How does an antibody grip a surface where oily side chains and exposed backbone lie among charged groups? This site on a Micromonospora glyoxalase spans a helix, several strands and an acidic loop. Covering it displaces water, so the polar groups that become buried need new partners.

The target sequence: MTDQSITTGHVGLNVTDLDRSLDFYRQALDIEVIGRSDVDGRRYGFLGRDDLLMITLWQQSGAPFAADRAGLHHLSFQVADVPALNEVERRLRGLGADIRDDNGVPGELAAAGQLFCYDPDGIRLEVYAVQRPPRPATATGDGPPCGFF

The starting antibody Fv: VH: DVQLQESGPSLVKPSQTLSLTCSVTGDGATLGLSSWIRKFPGNRLEYMGFVLSNGLKFYNPSLKSRISITRDTSKNQYYLDLNSVTTEDTATYYCANNNGKYWGQGTLVTVSA VL: DIVLTQSPATLSVTPGNSVSLSCRASQSVSKFLHWYQQKSHESPRLLIKYASELMSGIPSRFSGSGSGTDFTLSINSVETEDFGMYFCQQLELDPRTFGGGTKLEIK

Co-folded model of the target and the binder:
């Protein structure tokens, strides 16, 4: 049986320092460097788990990510449950990553089983657990429930 | 657990094509094989090439005109073809996943007239 | 291609003693270096990934260190099951390459 429905493949990101970004993503997400090349200073690398490609990184930027232009608001990754998310949190804190809650407050999780952080170039990332406590129906802020300005 | 197993001929004549199959089985098996490695007499290992899950291929330049690595996702199988072999291609051939965690048992291929 | 030079080619050790195996790269590979063990009639076994990250199930007497061009695999208190071949592999630049190996044998 063949299903030809379209799905999301992998995400490509421009980065300033390939080695730094490869080390960040592989450690934070517990994934592997699948392949990489460096020909005449054109550097790129591939990341994934069990040879399933998830992320491609391209050393094409001379400057960090600019959040105030049309582009990527955030990139979201999914884990199975809260213990798996807590392991991602532990890895991120060990890397000294910038973790923010859904109001942008540094150092706090957005919810049990949900976090936001930034990669080395300032690309905003989200990681969340599929199996987690229901998000409280609190409206303490005016921001959207799946991210912040 | 993931298991990999190489299959194919143990003897190939010079100038022929060496063709091997890597079968991936096991609980929770992924299409985790993407690499072929060979070990020559004298314990020298050579990375031959790989295929990524999106079909991109990388071949060792020392083999680039002779090597082809392909996959059949419906069978969970990967294939190595090495054309125009010589006695210097005599080696034990391994399939492995890209990060090197899982390896097949290896198959000795002798190239001899 | 990046050449990895392993030394010594053979290392004889009495069980219980500690050893260090060297891998030197012809150019920087940053931390993108793996260590494998291969015993007679077995497939290679990944011991350490990314220079220093010990694989699950590998005894803690194994450790790796180094960055750039010089890397070391250390085995504290060698046990009889540790004898065999040890290979380093770089993943900095295609094609990936292996070192020539160090044979660890009983003294």
């Amino acid at each position: 049986m063949t299903d030809q429905s379209i799905t999301t493949g992998h995400v490509g990101l421009n980065v300033t320092d390939l080695d730094r970004s490869l080390d960040f993503y592989r450690q934070a997400l517990d994934i592997e460097v699948i392949g990489r090349s460096d020909v005449d200073g054109r550097r790129y690398g591939f990341l994934g788990r069990d040879d399933l490609l998830m992320i491609t990184l391209w050393q094409q930027s001379g400057a960090p990510f600019a959040a105030d232009r049309a582009g990527l608001h955030h990139l979201s990754f999914q884990v199975a449950d809260v213990p798996a998310l807590n392991e991602v949190e532990r890895r991120l804190r060990g890397l000294g990553a910038d973790i923010r809650d859904d109001n942008g407050v540094p150092g706090e999780l957005a919810a049990a089983g949900q976090l936001f952080c930034y990669d080395p170039d300032g690309i905003r990332l989200e990681v969340y657990a599929v199996q987690r406590p229901p998000r409280p129906a609190t409206a303490t802020g005016d921001g959207p429930p799946c991210g912040f300005f | 657990d993931v298991q990999l197993q190489e299959s194919g001929p143990s003897l190939v004549k010079p100038s022929q094509t060496l063709s091997l199959t890597c079968s991936v089985t096991g609980d929770g098996a992924t299409l985790g094989l993407s690499s072929w490695i060979r070990k020559f007499p004298g314990n020298r290992l050579e990375y031959m090439g790989f295929v990524l899950s999106n079909g991109l291929k990388f071949y060792n330049p020392s083999l680039k005109s002779r090597i082809s690595i392909t996959r059949d996702t419906s069978k969970n199988q990967y294939y190595l073809d090495l054309n125009s072999v010589t006695t210097e291609d005599t080696a034990t051939y391994y399939c492995a996943n890209n990060n090197g965690k899982y390896w097949g048992q290896g198959t000795l291929v002798t190239v001899s007239a | 291609d990046i050449v990895l030079t392993q030394s010594p080619a053979t290392l004889s050790v009495t069980p219980g003693n500690s050893v260090s195996l060297s891998c030197r790269a012809s150019q920087s590979v940053s931390k993108f270096l793996h260590w494998y063990q291969q015993k007679s009639h077995e497939s290679p076994r990944l011991l350490i990934k990314y220079a220093s990250e010990l694989m699950s199930g590998i005894p803690s007497r194994f450790s790796g260190s180094g960055s750039g061009t010089d890397f070391t695999l250390s085995i504290n208190s060698v046990e009889t099951e540790d004898f065999g071949m040890y290979f380093c592999q770089q993943l900095e630049l295609d094609p990936r390459t292996f070192g020539g190996g160090t044979k660890l044998e009983i003294k």

All structures and outcomes here come from computation, not from measurements of binding. Numbering runs sequentially along each chain, rather than by an antibody scheme.

What happens with heavy-chain F50T and N97Y, where Phe50 grazes target Ile34 and Gly35, and Asn97 grazes target Asp51? The prediction is essentially unchanged, and the starting design remains the parent sequence. Thr50 makes no lasting contact, while Tyr97 just reaches target Asp50. Neither original side chain seems essential in this setting.

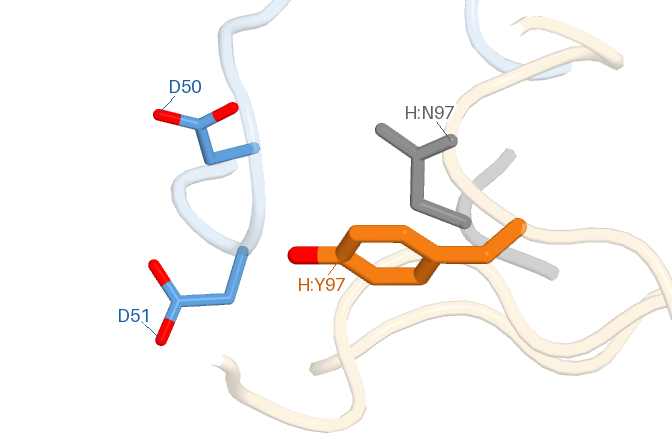
Heavy-chain N97Y beside target Asp50 and Asp51, with the old side chain gray, the new one orange and target residues blue. Each close-up shows one of several predicted models, with close polar atoms joined by dashes; the text follows the consensus of the predictions, so the two can differ.

Heavy-chain Asn98 rests on target Ile34, hydrogen-bonds to its backbone and bonds to Asp51 through its own backbone, while light-chain Asp94 brushes target Arg36. How do heavy-chain N98T and light-chain D94S fare? They bring a large predicted loss and are dropped. No reliable binding arrangement emerges, but threonine plausibly cannot reproduce the amide's hydrogen bond.

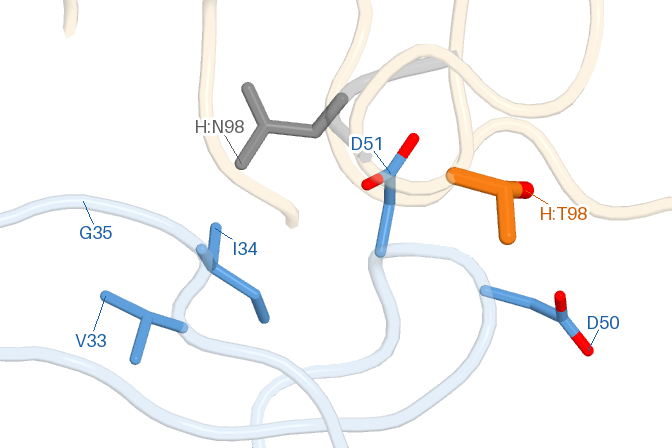
Heavy-chain N98T, laid onto the earlier pose, near target Ile34 and Asp51.

What of heavy-chain N99L with light-chain K31N, given that Asn99 lies against target Glu32 and Lys31 has no steady partner? This candidate comes out ahead in the prediction and becomes the parent sequence. Leu99 keeps the Glu32 contact, Asn31 hydrogen-bonds to target Asp23, and light-chain Leu91 settles onto target Val33. The short amide may suit the helix better than a flexible lysine, although either mutation could be responsible.

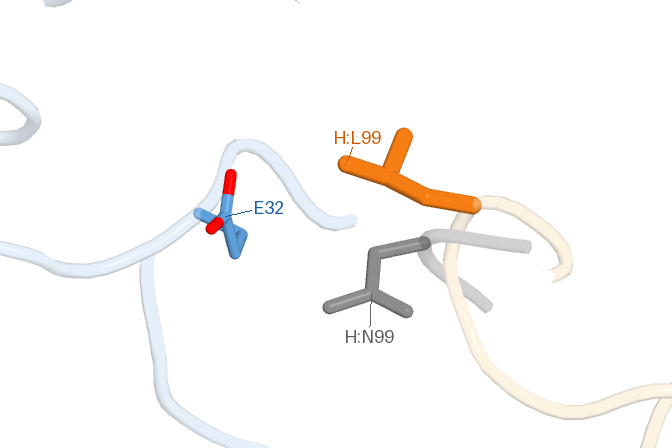
Heavy-chain N99L beside target Glu32.

Heavy-chain Asn98 now bonds to the backbone of target Val33, and light-chain Leu93 touches target Ser37. What follows from heavy-chain N98F and light-chain L93K? The candidate is expected to be a much weaker binder and is set aside. Phe98 covers target Val33, Ile34 and Gly35, and Lys93 meets target Asp38. A phenyl ring cannot hydrogen-bond as the amide does, so it may leave buried backbone unsatisfied.

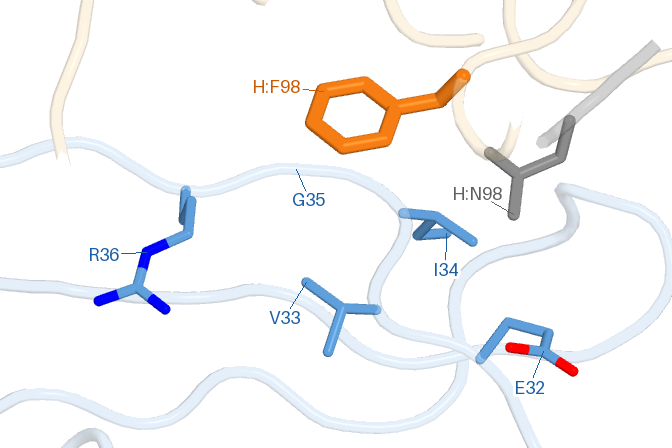
Heavy-chain N98F along target Glu32 to Arg36.

Heavy-chain Leu33 and Leu56 rest on target Ile34 and Phe46, respectively; light-chain Glu53 pairs with target Arg26, and light-chain Asp94 bonds to target Arg36's backbone. What do heavy-chain L33M and L56I do alongside light-chain E53Q and D94N? They fall far behind in the prediction, so the parent sequence stands. The model gives no dependable complex. Neutralizing a salt bridge and reshaping nonpolar contacts could both contribute.

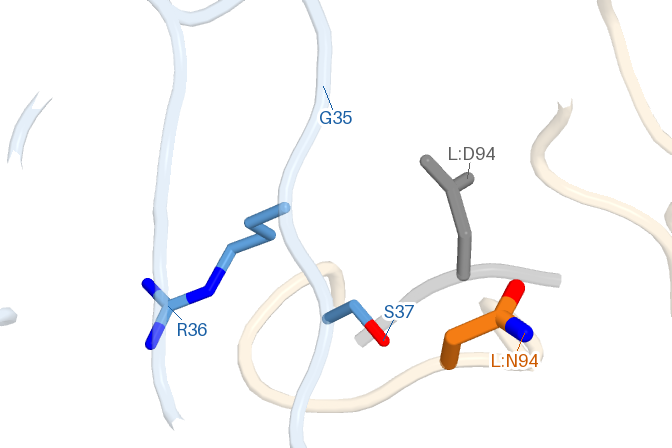
Light-chain D94N near target Gly35, Arg36 and Ser37.

Heavy-chain Leu31 and Gly32 only skim target Asp51. Does replacing them through L31S and G32F matter? The pair is expected to enhance affinity and is carried forward. Ser31 forms a backbone-to-backbone hydrogen bond with Asp51, while Phe32 hardly meets the target. Heavy-chain Leu52 shifts from target Ile34 to Phe46, and heavy-chain Leu33 reaches target Asp50. The benefit may come from repositioned loops more than from the new ring's contacts.

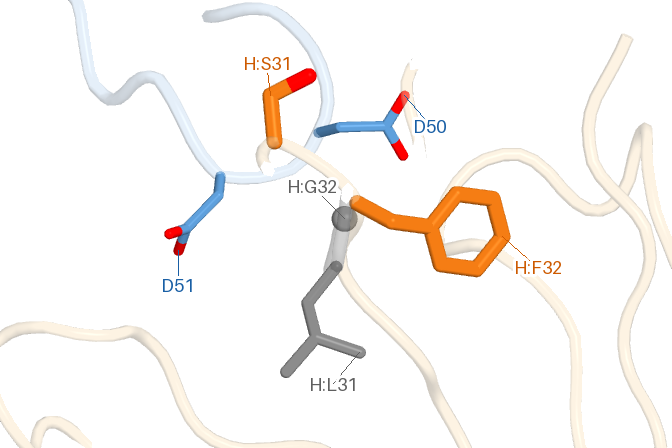
Heavy-chain L31S and G32F near target Asp50 and Asp51, with the old binder laid onto the new pose.

How does heavy-chain L56V combine with light-chain S30A, K49D and D94Y? Leu56 touches target Phe46, Ser30 touches target Asp19, Lys49 forms a salt bridge with target Glu32, and Asp94 grazes target Arg36. The predicted loss is large, and none is kept. With no trustworthy pose, the cause is uncertain, but putting an acid where lysine faces Glu32 would likely turn attraction into repulsion.

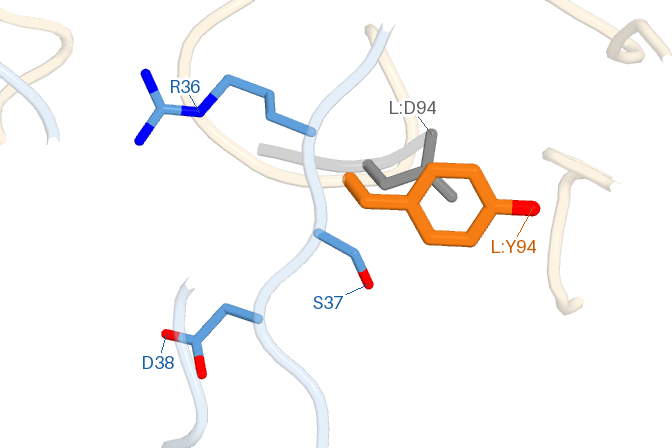
Light-chain D94Y near target Arg36, Ser37 and Asp38.

Suppose heavy-chain F32G accompanies light-chain D94S, P95R and R96K. Phe32 skims the target's acidic loop, Asp94 brushes target Arg36, Pro95 has no stable contact, and Arg96 bonds to target Ile34's backbone. Which way does the prediction move? It shows a gain, making this the parent sequence. Lys96 preserves the hydrogen bond, Gly32 stays marginal, and Ser94 and Arg95 find no steady partners. The effect may be indirect, since heavy-chain Leu52 adds contacts with target Ile34, Asp51 and Leu53.

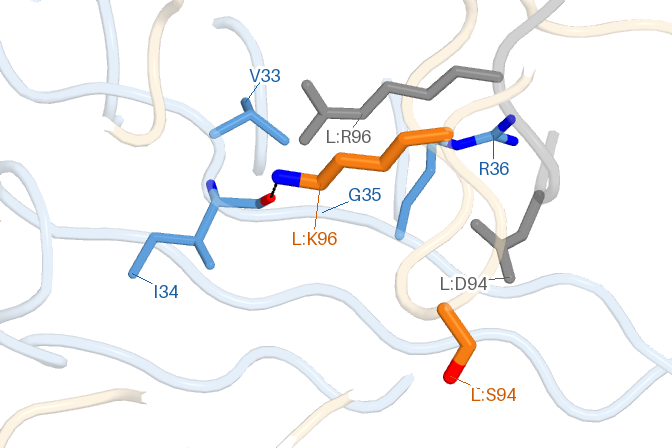
Light-chain R96K and D94S along target Val33 to Arg36.

Heavy-chain Leu33 and Ser34 graze target Asp51, heavy-chain Phe50 meets target Ile34, and light-chain Phe32 nestles among target Asp19, Leu22, Asp23, Val33 and Arg36. What comes of heavy-chain L33E, S34Y and F50W with light-chain F32Y? They are expected to reduce affinity sharply and are discarded. Yet Tyr32 hydrogen-bonds to target Asp23 and Asp19's backbone, Trp50 retains Ile34, and Glu33 bonds to target backbone at Asp51 and Leu53. These contacts do not explain the result, though burying glutamate beside an acidic loop may be costly.

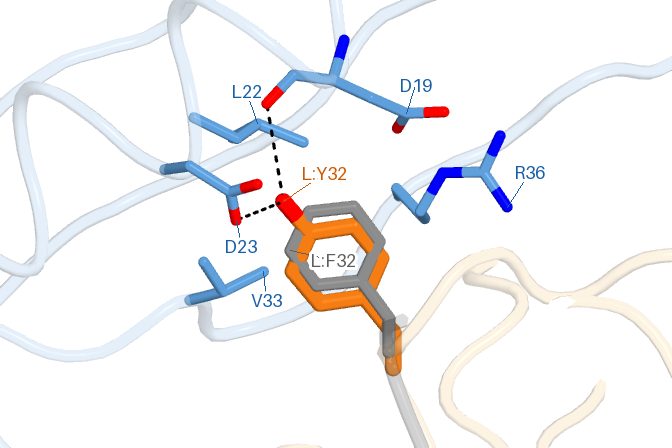
Light-chain F32Y among target Asp19, Leu22, Asp23, Val33 and Arg36.

Where do heavy-chain S31R, F50W and L56I with light-chain S28W lead? Phe50 lies on target Ile34, and the others make glancing contacts: Ser31 with target Asp50, Leu56 with Phe46 and Leu53, and Ser28 with Arg36. The candidate comes out behind in the prediction and is not kept. Arg31 forms a salt bridge with Asp50 but also approaches target Arg49, Ile56 loses touch, and heavy-chain Ser53 gives up its bonds to target Asp51. Repulsion and lost hydrogen bonds may outweigh the new ion pair.

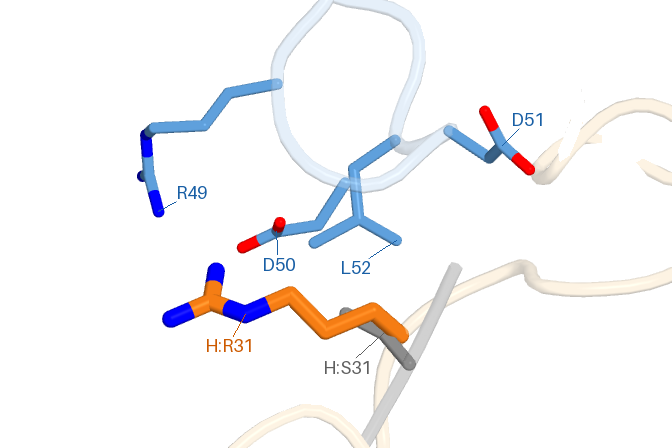
Heavy-chain S31R near target Arg49, Asp50 and Leu52.

What if heavy-chain S31L and light-chain K96R restore the original residues, where Ser31 now grazes target Asp50 and Lys96 bonds to target Ile34's backbone? The prediction stays about level, and the parent sequence is retained. Arg96 makes the same bond, suggesting that either basic residue serves, while Leu31 has no steady contact. Heavy-chain Leu52 and Ser53 shed some contacts at little apparent cost.

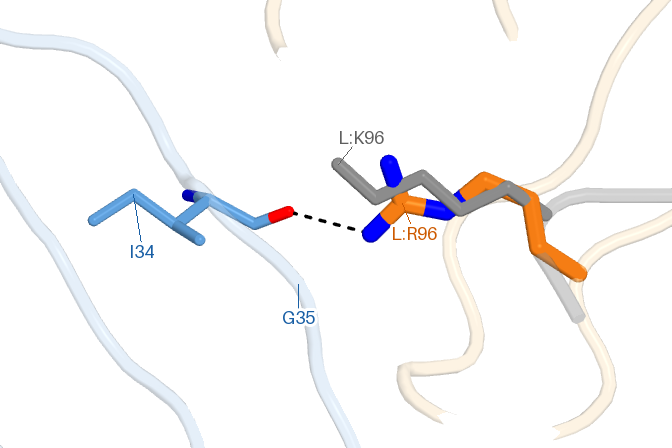
Light-chain K96R beside target Ile34 and Gly35.

Light-chain Glu53 pairs with target Arg26, whereas light-chain Glu92 now only brushes target Arg36 and Val39. What does removing both charges with E53Q and E92F do? The result is expected to be a far weaker binder and is left behind. Its placement is too uncertain to read contacts from. Losing the Arg26 salt bridge is a plausible cause, but the bulky phenylalanine could also interfere.

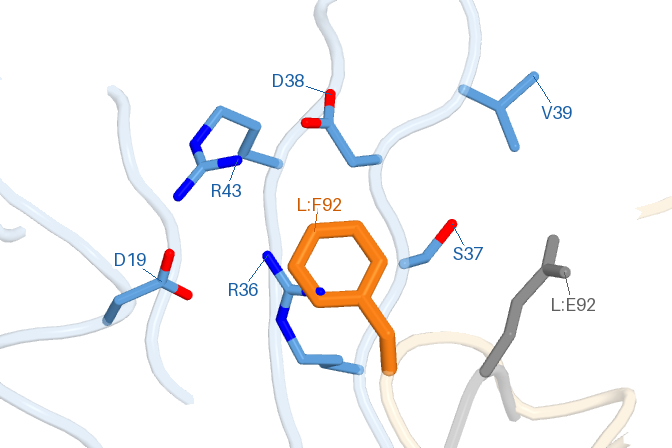
Light-chain E92F, laid onto the earlier pose, near target Arg36, Val39 and Arg43.

Heavy-chain Gly32 skims the acidic loop, and heavy-chain Asn98 touches target Ile34 and Asp50. Light-chain Asn31 bonds to target Asp23, while light-chain Phe32 spans helix and strand. How do heavy-chain G32L and N98R fare with light-chain N31E and F32I? A predicted loss leaves the parent sequence in place. Leu32 remains peripheral, and Arg98 bonds to Asp50's backbone, but Glu31 brings negative charge near Asp23, and Ile32 keeps only target Val33 and Arg36. A poorer grip on the helix probably contributes.

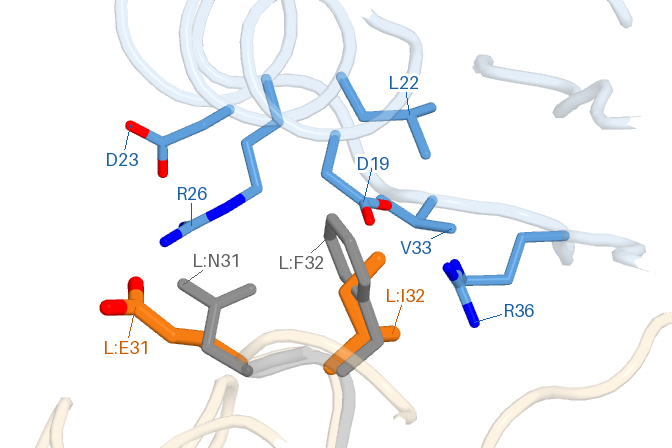
Light-chain F32I and N31E near target Asp19, Leu22, Asp23 and Val33.

Heavy-chain Leu52 touches target Ile34, Phe46, Asp51 and Leu53, and its neighbor Ser53 bonds to Asp51's backbone. Heavy-chain Asn98 meets target Ile34 and Asp50, and light-chain Ser30 meets target Asp19. What do heavy-chain L52Y, S53Y and N98P yield with light-chain S30N? The candidate lands far behind in the prediction and is dropped. Asn30 gains a hydrogen bond to Asp19 and Pro98 touches Ile34 and Asp51, but both tyrosines lose Asp51, as does the salt bridge from heavy-chain Arg71. The larger rings may keep the acidic loop from seating closely.

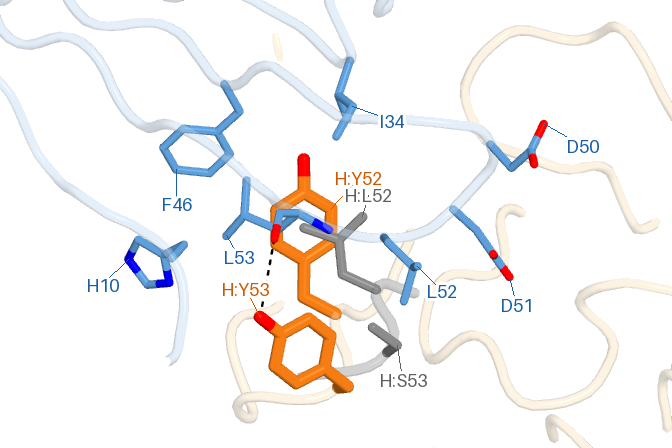
Heavy-chain L52Y and S53Y near target Ile34, Phe46, Asp51 and Leu53.

The best design is the eighth candidate, carrying heavy-chain L31S and N99L and light-chain K31N, D94S, P95R and R96K. It comes out far ahead of the start in the prediction, with a confidently modelled interface.

Its sequence: VH: DVQLQESGPSLVKPSQTLSLTCSVTGDGATSGLSSWIRKFPGNRLEYMGFVLSNGLKFYNPSLKSRISITRDTSKNQYYLDLNSVTTEDTATYYCANNLGKYWGQGTLVTVSA VL: DIVLTQSPATLSVTPGNSVSLSCRASQSVSNFLHWYQQKSHESPRLLIKYASELMSGIPSRFSGSGSGTDFTLSINSVETEDFGMYFCQQLELSRKTFGGGTKLEIK

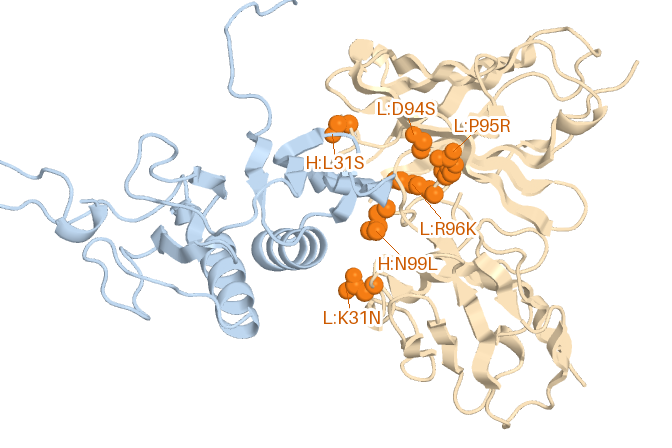
The final complex, with the target pale blue, the binder pale orange and side chains that differ from the start as orange spheres.

What, then, does this target want? Because the mutations come in groups, individual preferences remain inferences. At the helix, the predictions favor light-chain Phe32 against target Leu22 and neighboring Val33, with a neutral donor, light-chain Asn31, facing target Asp23. They favor keeping opposite charges paired: light-chain Glu53 with target Arg26, light-chain Lys49 with target Glu32, and heavy-chain Arg71 with target Asp51.

Along the strands, the favored design covers target Ile34 and Phe46 with nonpolar heavy-chain Phe50, Leu52 and Phe58, and sets heavy-chain Leu99 against target Glu32. Light-chain Tyr50, Leu91, Leu93 and a basic residue at 96 hydrogen-bond to the target's backbone, while small, polar heavy-chain Ser53 and Asn98 fit beside the acidic loop. The predictions argue against combinations that replace heavy-chain Asn98 or Leu56, enlarge heavy-chain positions 52 and 53, break those salt bridges or bring like charges together, even when new contacts appear.